# Redesigning a small helical binder against a HEAT repeat domain-containing protein from Euryarchaeota

Target, possibly one domain of a longer protein: MNGMLEESTGGNEQERWKAVSEMRRLGPQAVDYLIINLWDHDKMVRMAAVDALGSIGDPRAYEHLVSLIEDPDHDIRFACVNALGNLGDERATGPLKKACRDKNGYVRTIAAEILEKMLSAKKDSS

Starting binder, 65 residues: MDPLEYLDMSKLSDEKKEQVKEEAKRLMELFERLRNKNPEITEKENEDFFKFIIYALKFLIVYLQ

A model of the two together, with the target as the first chain:
Amino acid sequence: MNGMLEESTGGNEQERWKAVSEMRRLGPQAVDYLIINLWDHDKMVRMAAVDALGSIGDPRAYEHLVSLIEDPDHDIRFACVNALGNLGDERATGPLKKACRDKNGYVRTIAAEILEKMLSAKKDSS
Amino acid sequence: MDPLEYLDMSKLSDEKKEQVKEEAKRLMELFERLRNKNPEITEKENEDFFKFIIYALKFLIVYLQ
């Protein structure tokens, strides 16, 4: 009974969400921890990890963020596309083109914006 | 649509209420911009995105308490 009450309170995911949300202040030191949290069953914990990794900008996050473009939850796919835009990694052009064909309208729209920005910045630097 | 109507901020200090209001403004501005940019976005998708904004703001309120 008591073990079930502890699990049913939900306080565990809120604590994980808070911890993940604060980890961005540590910068690259937090990256491995944040990558682990991309697999949390709670989508808000996953969202917080995606946001923090995008904010940190460490290239170690790239491959993991790319994999989330195919997450079944469109809110996660949206957050992932936004984080890839924040990273600014030119390798994201292909994955972003795929996201431009996403079944969700918000995912398609943010992906197209980010891709346009990346291609515009590339033109200016060449 | 006003996301603040769906929130209970009664336990927050005035400073923390302003933090929630600023985040709500930021998220709603993003929502409106994307919605206006793509006329193919369905009403269901608008409803889902708005509900997600409310959910995210509720998490922020719990965090600030």

HEAT repeats are pairs of helices that stack side by side. On this target, the binder covers a mostly helical surface. The target's Phe78 and Tyr106 form a greasy, aromatic patch, and its Trp17, Met44 and Met47 extend the nonpolar surface. Charged residues surround these, including the target's Arg24, Arg108 and Glu113. The binder reaches the site with two helices and the loop between them: helix 1 and the loop mainly meet the Tyr106 side, while helix 2 runs from there towards Trp17.

All structures and outcomes below are computed by structure prediction, not measured in a lab, so whether any of these designs really binds is unknown. Each step alters the template, meaning the best design so far.

Step 1. The replacement is Leu30Gln, on binder helix 1, where Leu30 packs against the target's Phe78. It is predicted to be tolerated, with no clear change, and the template stays as it is. Gln30 still rests on Phe78, which may be why losing a greasy side chain costs so little here.

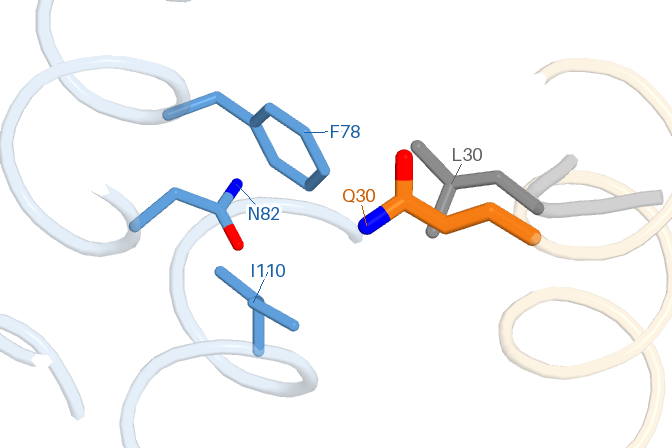
Close-up of Leu30Gln, with the old side chain gray, the new one orange and the target's Phe78, Asn82 and Ile110 blue. In every panel, a dashed line is a polar contact in that particular model; the text counts only contacts that most of the models share.

Step 2. Two replacements come together: Leu30Glu, at the position that packs on the target's Phe78, and Asn38Asp, in the binder's loop, where Asn38 hydrogen-bonds to and packs on the target's Thr109. The pair is predicted to be tolerated, about level with the template, which is kept. Asp38 forms a salt bridge with the target's Arg108, while Glu30 sits near the like-charged Glu113. These two effects may offset each other.

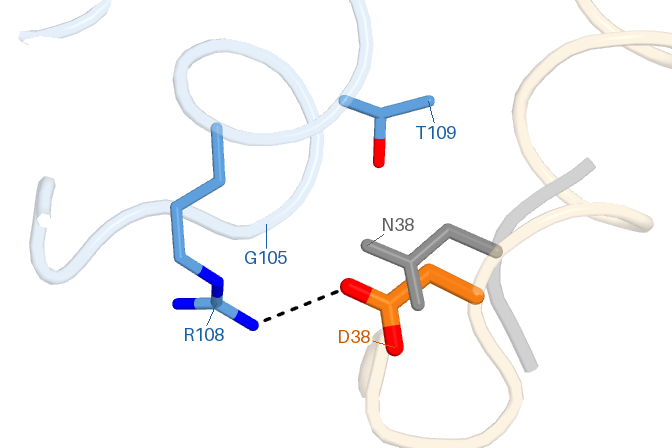
Close-up of Asn38Asp beside the target's Gly105, Arg108 and Thr109.

Step 3. Arg33Glu changes a helix 1 residue that forms a salt bridge with the target's Glu113. Tyr63Glu, made with it, changes a helix 2 residue that packs on the target's Glu22. Together they are computed to be unfavorable, so the template stands. Glu63 gains a salt bridge with the target's Arg24, but Glu33 now faces Glu113 with the same charge. That repulsion is a likely contributor, though the pair doesn't isolate it.

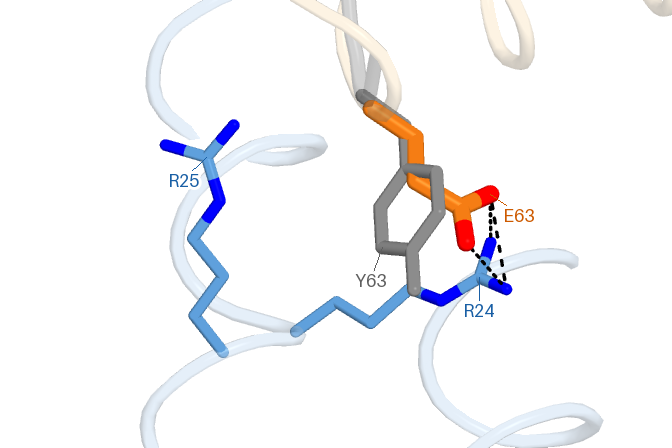
Close-up of Tyr63Glu with the target's Arg24 and Arg25, the old binder laid onto the new pose.

Step 4. Leu34Val and Phe49Tyr both alter the central greasy patch. Leu34 packs on the target's Phe78, Tyr106, Thr109 and Ile110, and Phe49 on Phe78 and Tyr106. The combination is predicted to be damaging, and the template is unchanged. Tyr49 keeps both of its predecessor's contacts, whereas the smaller Val34 loses Ile110. Reduced nonpolar contact may explain part of the loss.

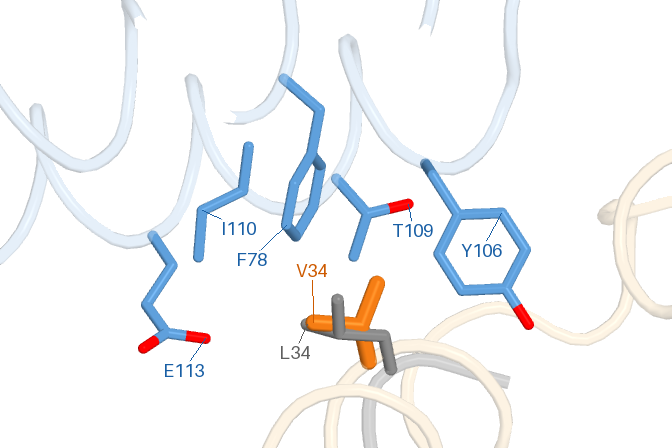
Close-up of Leu34Val among the target's Phe78, Tyr106, Thr109, Ile110 and Glu113.

Step 5. The same two positions change again, now as Leu34Ala and Phe49Leu, with the same starting contacts as in step 4. This pair is computed to be highly unfavorable, and the template remains in place. The model no longer settles on a reliable placement for the binder, so new contacts can't be read. Both side chains shrink, which probably leaves too little greasy surface in the center.

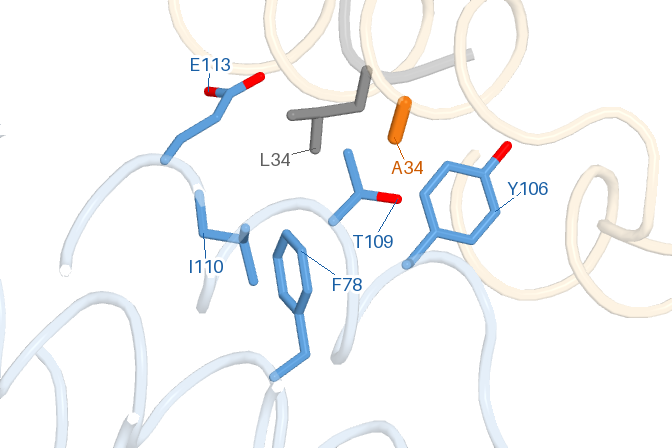
Close-up of Leu34Ala among the target's Phe78, Tyr106, Thr109, Ile110 and Glu113.

Step 6. Asp14Glu falls on helix 1 at a position with no steady contact to the target. Tyr55Pro falls on helix 2, where Tyr55 packs on the target's Met44. The pair is predicted to be damaging and isn't carried forward. Pro55 still touches Met44, so the listed contacts don't account for the drop. Proline tends to disrupt helices, which is a plausible reason.

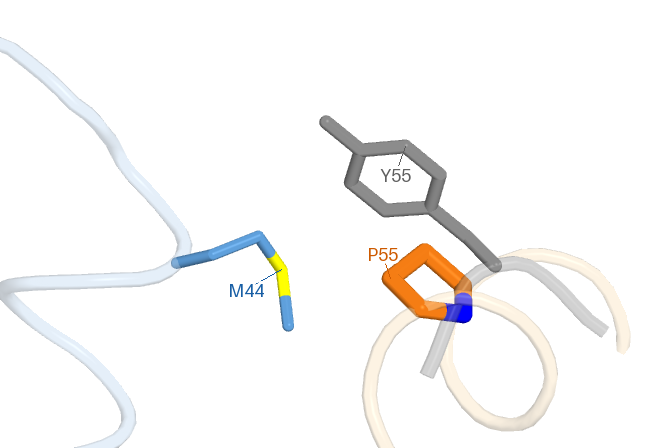
Close-up of Tyr55Pro beside the target's Met44.

Step 7. Glu45Pro and Phe52Met are both on helix 2. Glu45 hydrogen-bonds to the backbone of the target's Gly105 and packs on Tyr106; Phe52 packs on the target's Met47 and Asp75. Together they are computed to be strongly unfavorable, and the template holds. The binder shifts, and Leu34 loses the target's Phe78 and Tyr106. Met52 keeps its old contacts and adds Phe78, but Pro45 has no side chain able to replace glutamate's hydrogen bond, a likely part of the cost.

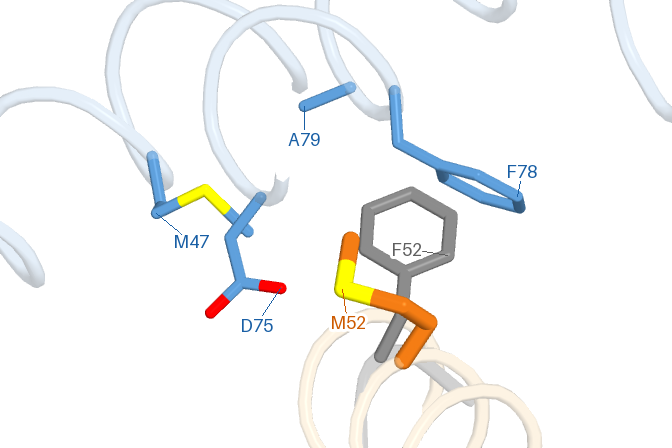
Close-up of Phe52Met with the target's Met47, Asp75, Phe78 and Ala79, the old binder laid onto the new pose.

Step 8. Asn38Asp returns, at the loop position that contacts the target's Thr109, this time with Ala56Met, on helix 2 where Ala56 has no steady contact. The pair is predicted to be advantageous, and both replacements enter the template. Asp38 pairs with the target's Arg108 and still packs on Thr109, while Met56 reaches Asp51. Added charge pairing and a longer nonpolar side chain may both help, but their shares can't be separated.

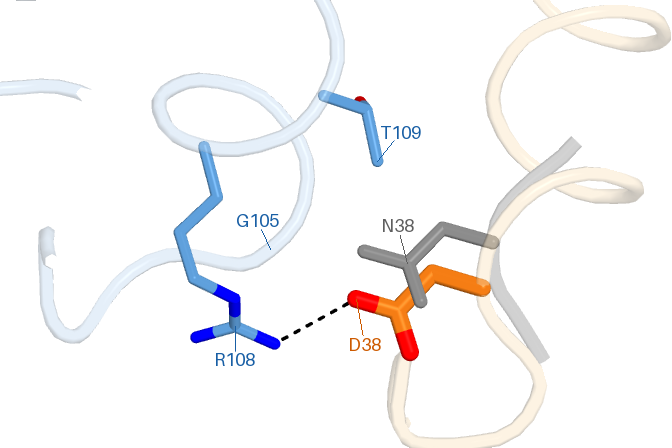
Close-up of Asn38Asp beside the target's Gly105, Arg108 and Thr109.

Step 9. Ile41Thr changes a loop residue packed on the target's Gly105 and Tyr106, and Phe49Lys changes the helix 2 residue packed on Phe78 and Tyr106. Together they are predicted to be severely damaging, leaving the template with Asp38 and Met56. Lys49 gains a salt bridge with the target's Asp75 but loses Phe78, and Thr41 loses Gly105. A charged side chain is probably a poor substitute for phenylalanine in this greasy patch.

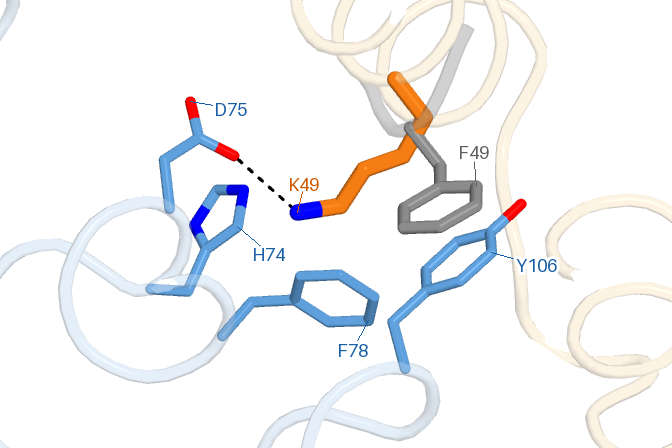
Close-up of Phe49Lys near the target's His74, Asp75, Phe78 and Tyr106.

Step 10. Arg35Glu alters a helix 1 residue that makes only slight contact with the target's Tyr106. Glu45Leu alters the helix 2 residue that hydrogen-bonds to the backbone of Gly105 and packs on Tyr106. The pair is computed to be highly unfavorable and is dropped. With no dependable placement predicted, its contacts can't be compared. Leucine can't make glutamate's side-chain hydrogen bond, but the reversed charge at position 35 may matter too.

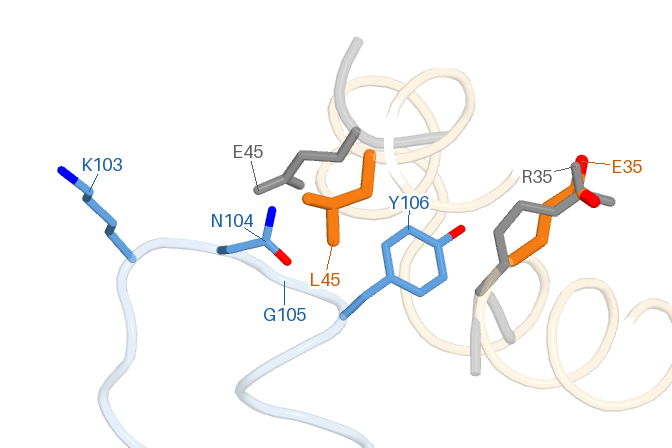
Close-up of Glu45Leu and Arg35Glu near the target's Lys103, Asn104, Gly105 and Tyr106, the variant laid onto the earlier design's pose.

Step 11. Glu45Val is made alone, at the position that hydrogen-bonds to the target's Gly105 backbone and packs on Tyr106. It is predicted to be severely damaging, so Glu45 stays. Val45 still packs on Tyr106 but lacks the hydrogen bond. As this is the only replacement, losing that polar contact is the likeliest explanation.

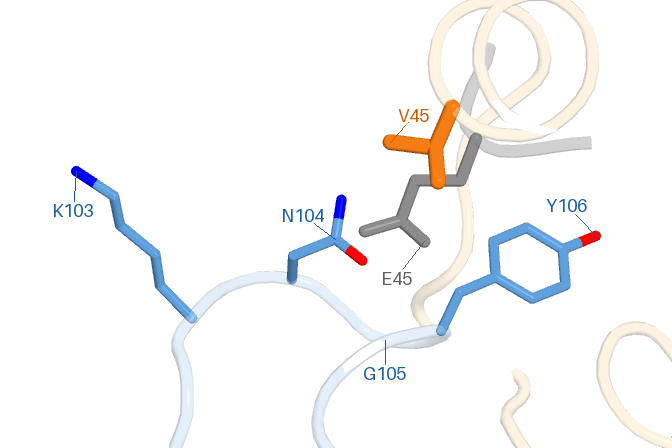
Close-up of Glu45Val with the target's Lys103, Asn104, Gly105 and Tyr106.

Step 12. Arg35Val, also made alone, replaces the arginine that lightly touches the target's Tyr106. By prediction it is strongly unfavorable, and the template retains Arg35. Val35 touches Tyr106 just as lightly; nearby, Lys37 gains packing on Thr109 while Asp38 loses it. These contacts don't explain so large a drop.

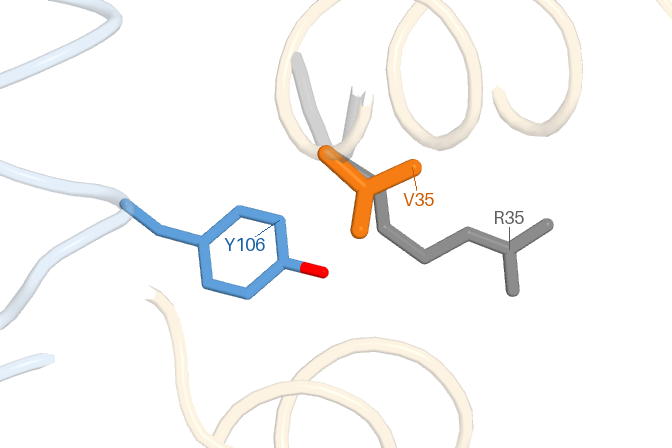
Close-up of Arg35Val beside the target's Tyr106.

Step 13. Phe49Tyr and Phe52Tyr each add a hydroxyl to a helix 2 aromatic. Phe49 packs on the target's Phe78 and Tyr106, and Phe52 on Met47, Asp75, Phe78 and Ala79. The pair is predicted to be tolerated, with no clear change, and the template keeps both phenylalanines. Both tyrosines hold the old contacts, and Tyr49 adds Ile110. Keeping the aromatic rings probably preserves most of the packing.

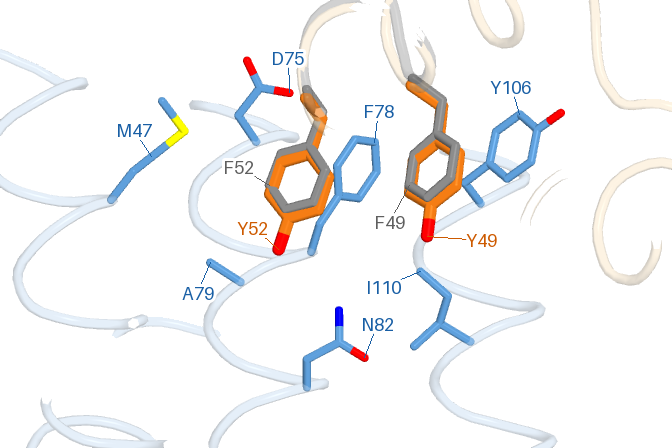
Close-up of Phe52Tyr and Phe49Tyr among the target's Met47, Asp75, Phe78, Ala79, Asn82, Tyr106 and Ile110.

Step 14. Asp38Asn reverses an earlier replacement, giving up the salt bridge with the target's Arg108. Tyr55Asp joins it on helix 2, where Tyr55 packs on the target's Met44 and Met47. The result is computed to be neutral, and the template is kept. Asn38 hydrogen-bonds to Thr109 instead, and Asp55 keeps only Met44. One polar contact may stand in for another at position 38.

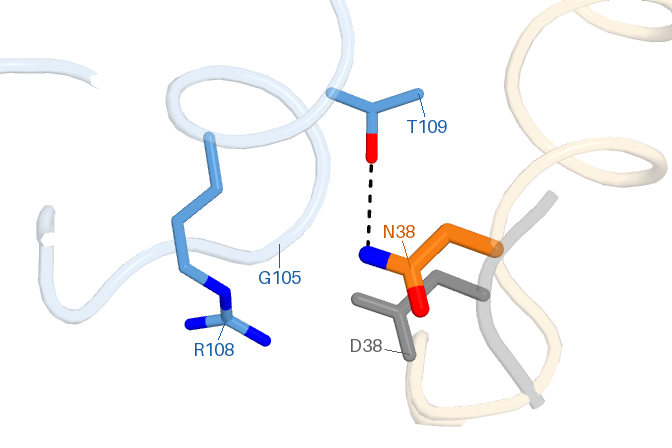
Close-up of Asp38Asn beside the target's Gly105, Arg108 and Thr109.

Step 15. Leu34Tyr changes the helix 1 leucine packed on the target's Phe78, Tyr106, Thr109 and Ile110. Leu64Val changes a helix 2 residue that just grazes Arg25. The two are predicted to be damaging, and neither is adopted. Tyr34 keeps every old contact and adds packing and a hydrogen bond to Glu113, so its own contacts don't explain the loss. Phe52 does lose the target's Phe78 and Ala79, perhaps because the bulkier Tyr34 disturbs the packing.

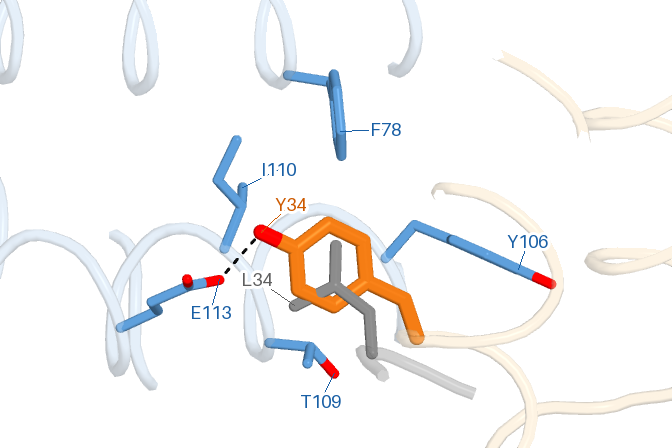
Close-up of Leu34Tyr among the target's Phe78, Tyr106, Thr109, Ile110 and Glu113.

Step 16. Asn46Asp is on helix 2, where Asn46 hydrogen-bonds to the target's Tyr106. Tyr55Asp is made alongside it, at the position packed on Met44 and Met47. Together they are computed to be favorable, and both join the template. Asp46 keeps the hydrogen bond, Asp55 keeps both methionines, and Arg35 now packs on Tyr106. So few changes don't clearly explain the gain, nor show which replacement matters more.

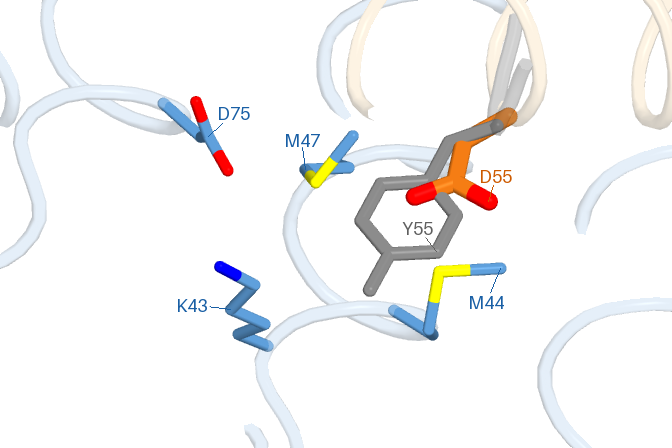
Close-up of Tyr55Asp near the target's Lys43, Met44, Met47 and Asp75.

Step 17. Phe59Ile is a single replacement on helix 2, where Phe59 packs on the target's Trp17, Met44, Met47, Ala48 and Asp51. It is predicted to be advantageous, and Ile59 enters the template. The new residue keeps all those contacts except Asp51, and its backbone hydrogen-bonds to Ser21. A smaller, still nonpolar side chain may suit this pocket better.

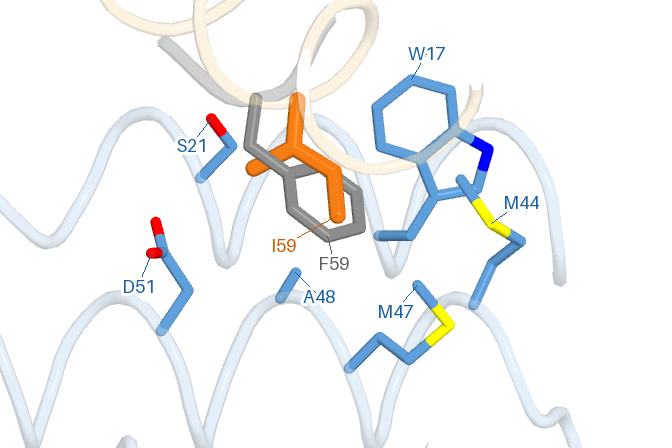
Close-up of Phe59Ile among the target's Trp17, Ser21, Met44, Met47, Ala48 and Asp51.

Step 18. Asp38Asn again removes the salt bridge with the target's Arg108, now with Gln65Ser, at a chain-end position that only brushes Arg25. The pair is predicted to be tolerated, with no clear difference, so the template keeps Asp38 and Gln65. Asn38 regains its contacts with Thr109, and the binder's Glu40 pairs with Arg108, which may make up for the lost charge.

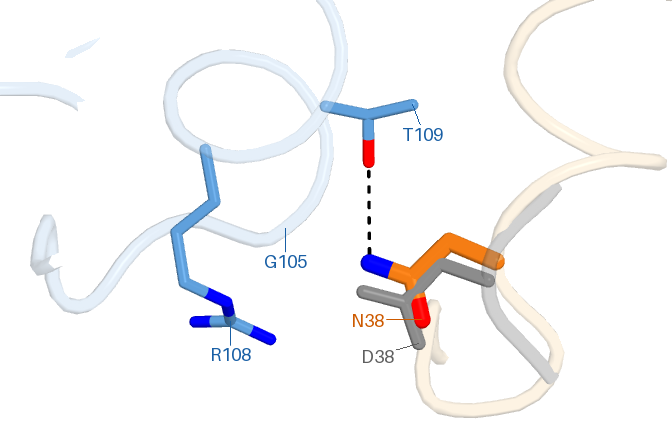
Close-up of Asp38Asn beside the target's Gly105, Arg108 and Thr109.

Step 19. Glu45Arg changes the residue that hydrogen-bonds to the target's Gly105 backbone and packs on Tyr106. Ile59Leu changes the one packed on Trp17, Met44, Met47 and Ala48. The combination is computed to be drastically unfavorable, and the template stands. The predicted placement is too uncertain to read contacts from. Reversing the charge at position 45 may contribute, but the effect of Leu59 can't be separated.

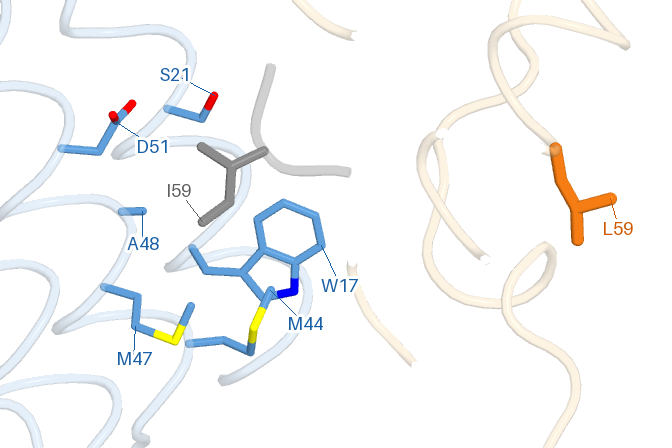
Close-up of Ile59Leu among the target's Trp17, Ser21, Met44, Met47, Ala48 and Asp51, the variant laid onto the earlier design's pose.

The best design overall is the template from step 17, carrying Asn38Asp, Ala56Met, Asn46Asp, Tyr55Asp and Phe59Ile. It is predicted to be far better than the starting binder.

Final binder: MDPLEYLDMSKLSDEKKEQVKEEAKRLMELFERLRNKDPEITEKEDEDFFKFIIDMLKILIVYLQ

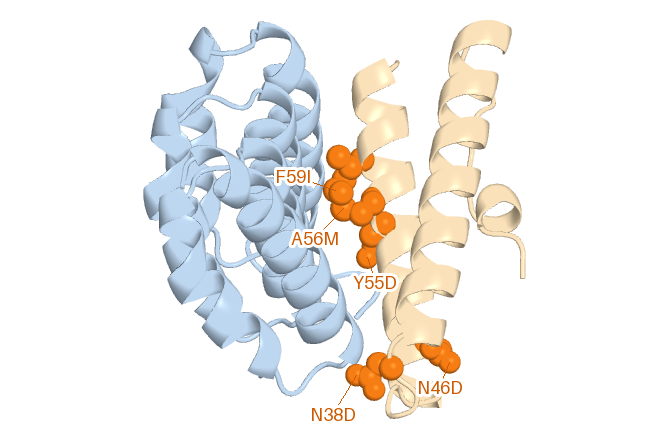
The whole final complex, with the target pale blue, the binder pale orange and the side chains that differ from the start shown as orange spheres.

What this target wants from a binder, as far as the predictions show, is a greasy center with well-placed polar contacts around it. Facing the target's Phe78 and Tyr106, they favor leucine at binder position 34 and an aromatic at 49. Every design with a replaced Leu34 scores worse, though always with a second change. Phenylalanine or tyrosine seems workable at 49 and 52, while lysine or leucine at 49 appears only in strongly unfavorable pairs.

Position 45 calls for glutamate, whose side chain hydrogen-bonds to the target's Gly105 backbone. Valine alone is severely damaging there, and proline, leucine and arginine all appear in failing combinations. Arginine is also favored at 35, although its contacts don't explain why. At 33, a positive charge suits the target's Glu113, and glutamate is best avoided.

Some positions are more forgiving. Position 30 accepts glutamine, and position 38 appears to work with either asparagine or aspartate, near the target's Thr109 and Arg108. Aspartate is acceptable at 55, whereas proline is a risk within the helix. Towards the target's Trp17, Met44 and Met47, isoleucine at 59 is the clearest single gain. Methionine at 56 and aspartate at 46 belong to favorable pairs, so their separate value remains open.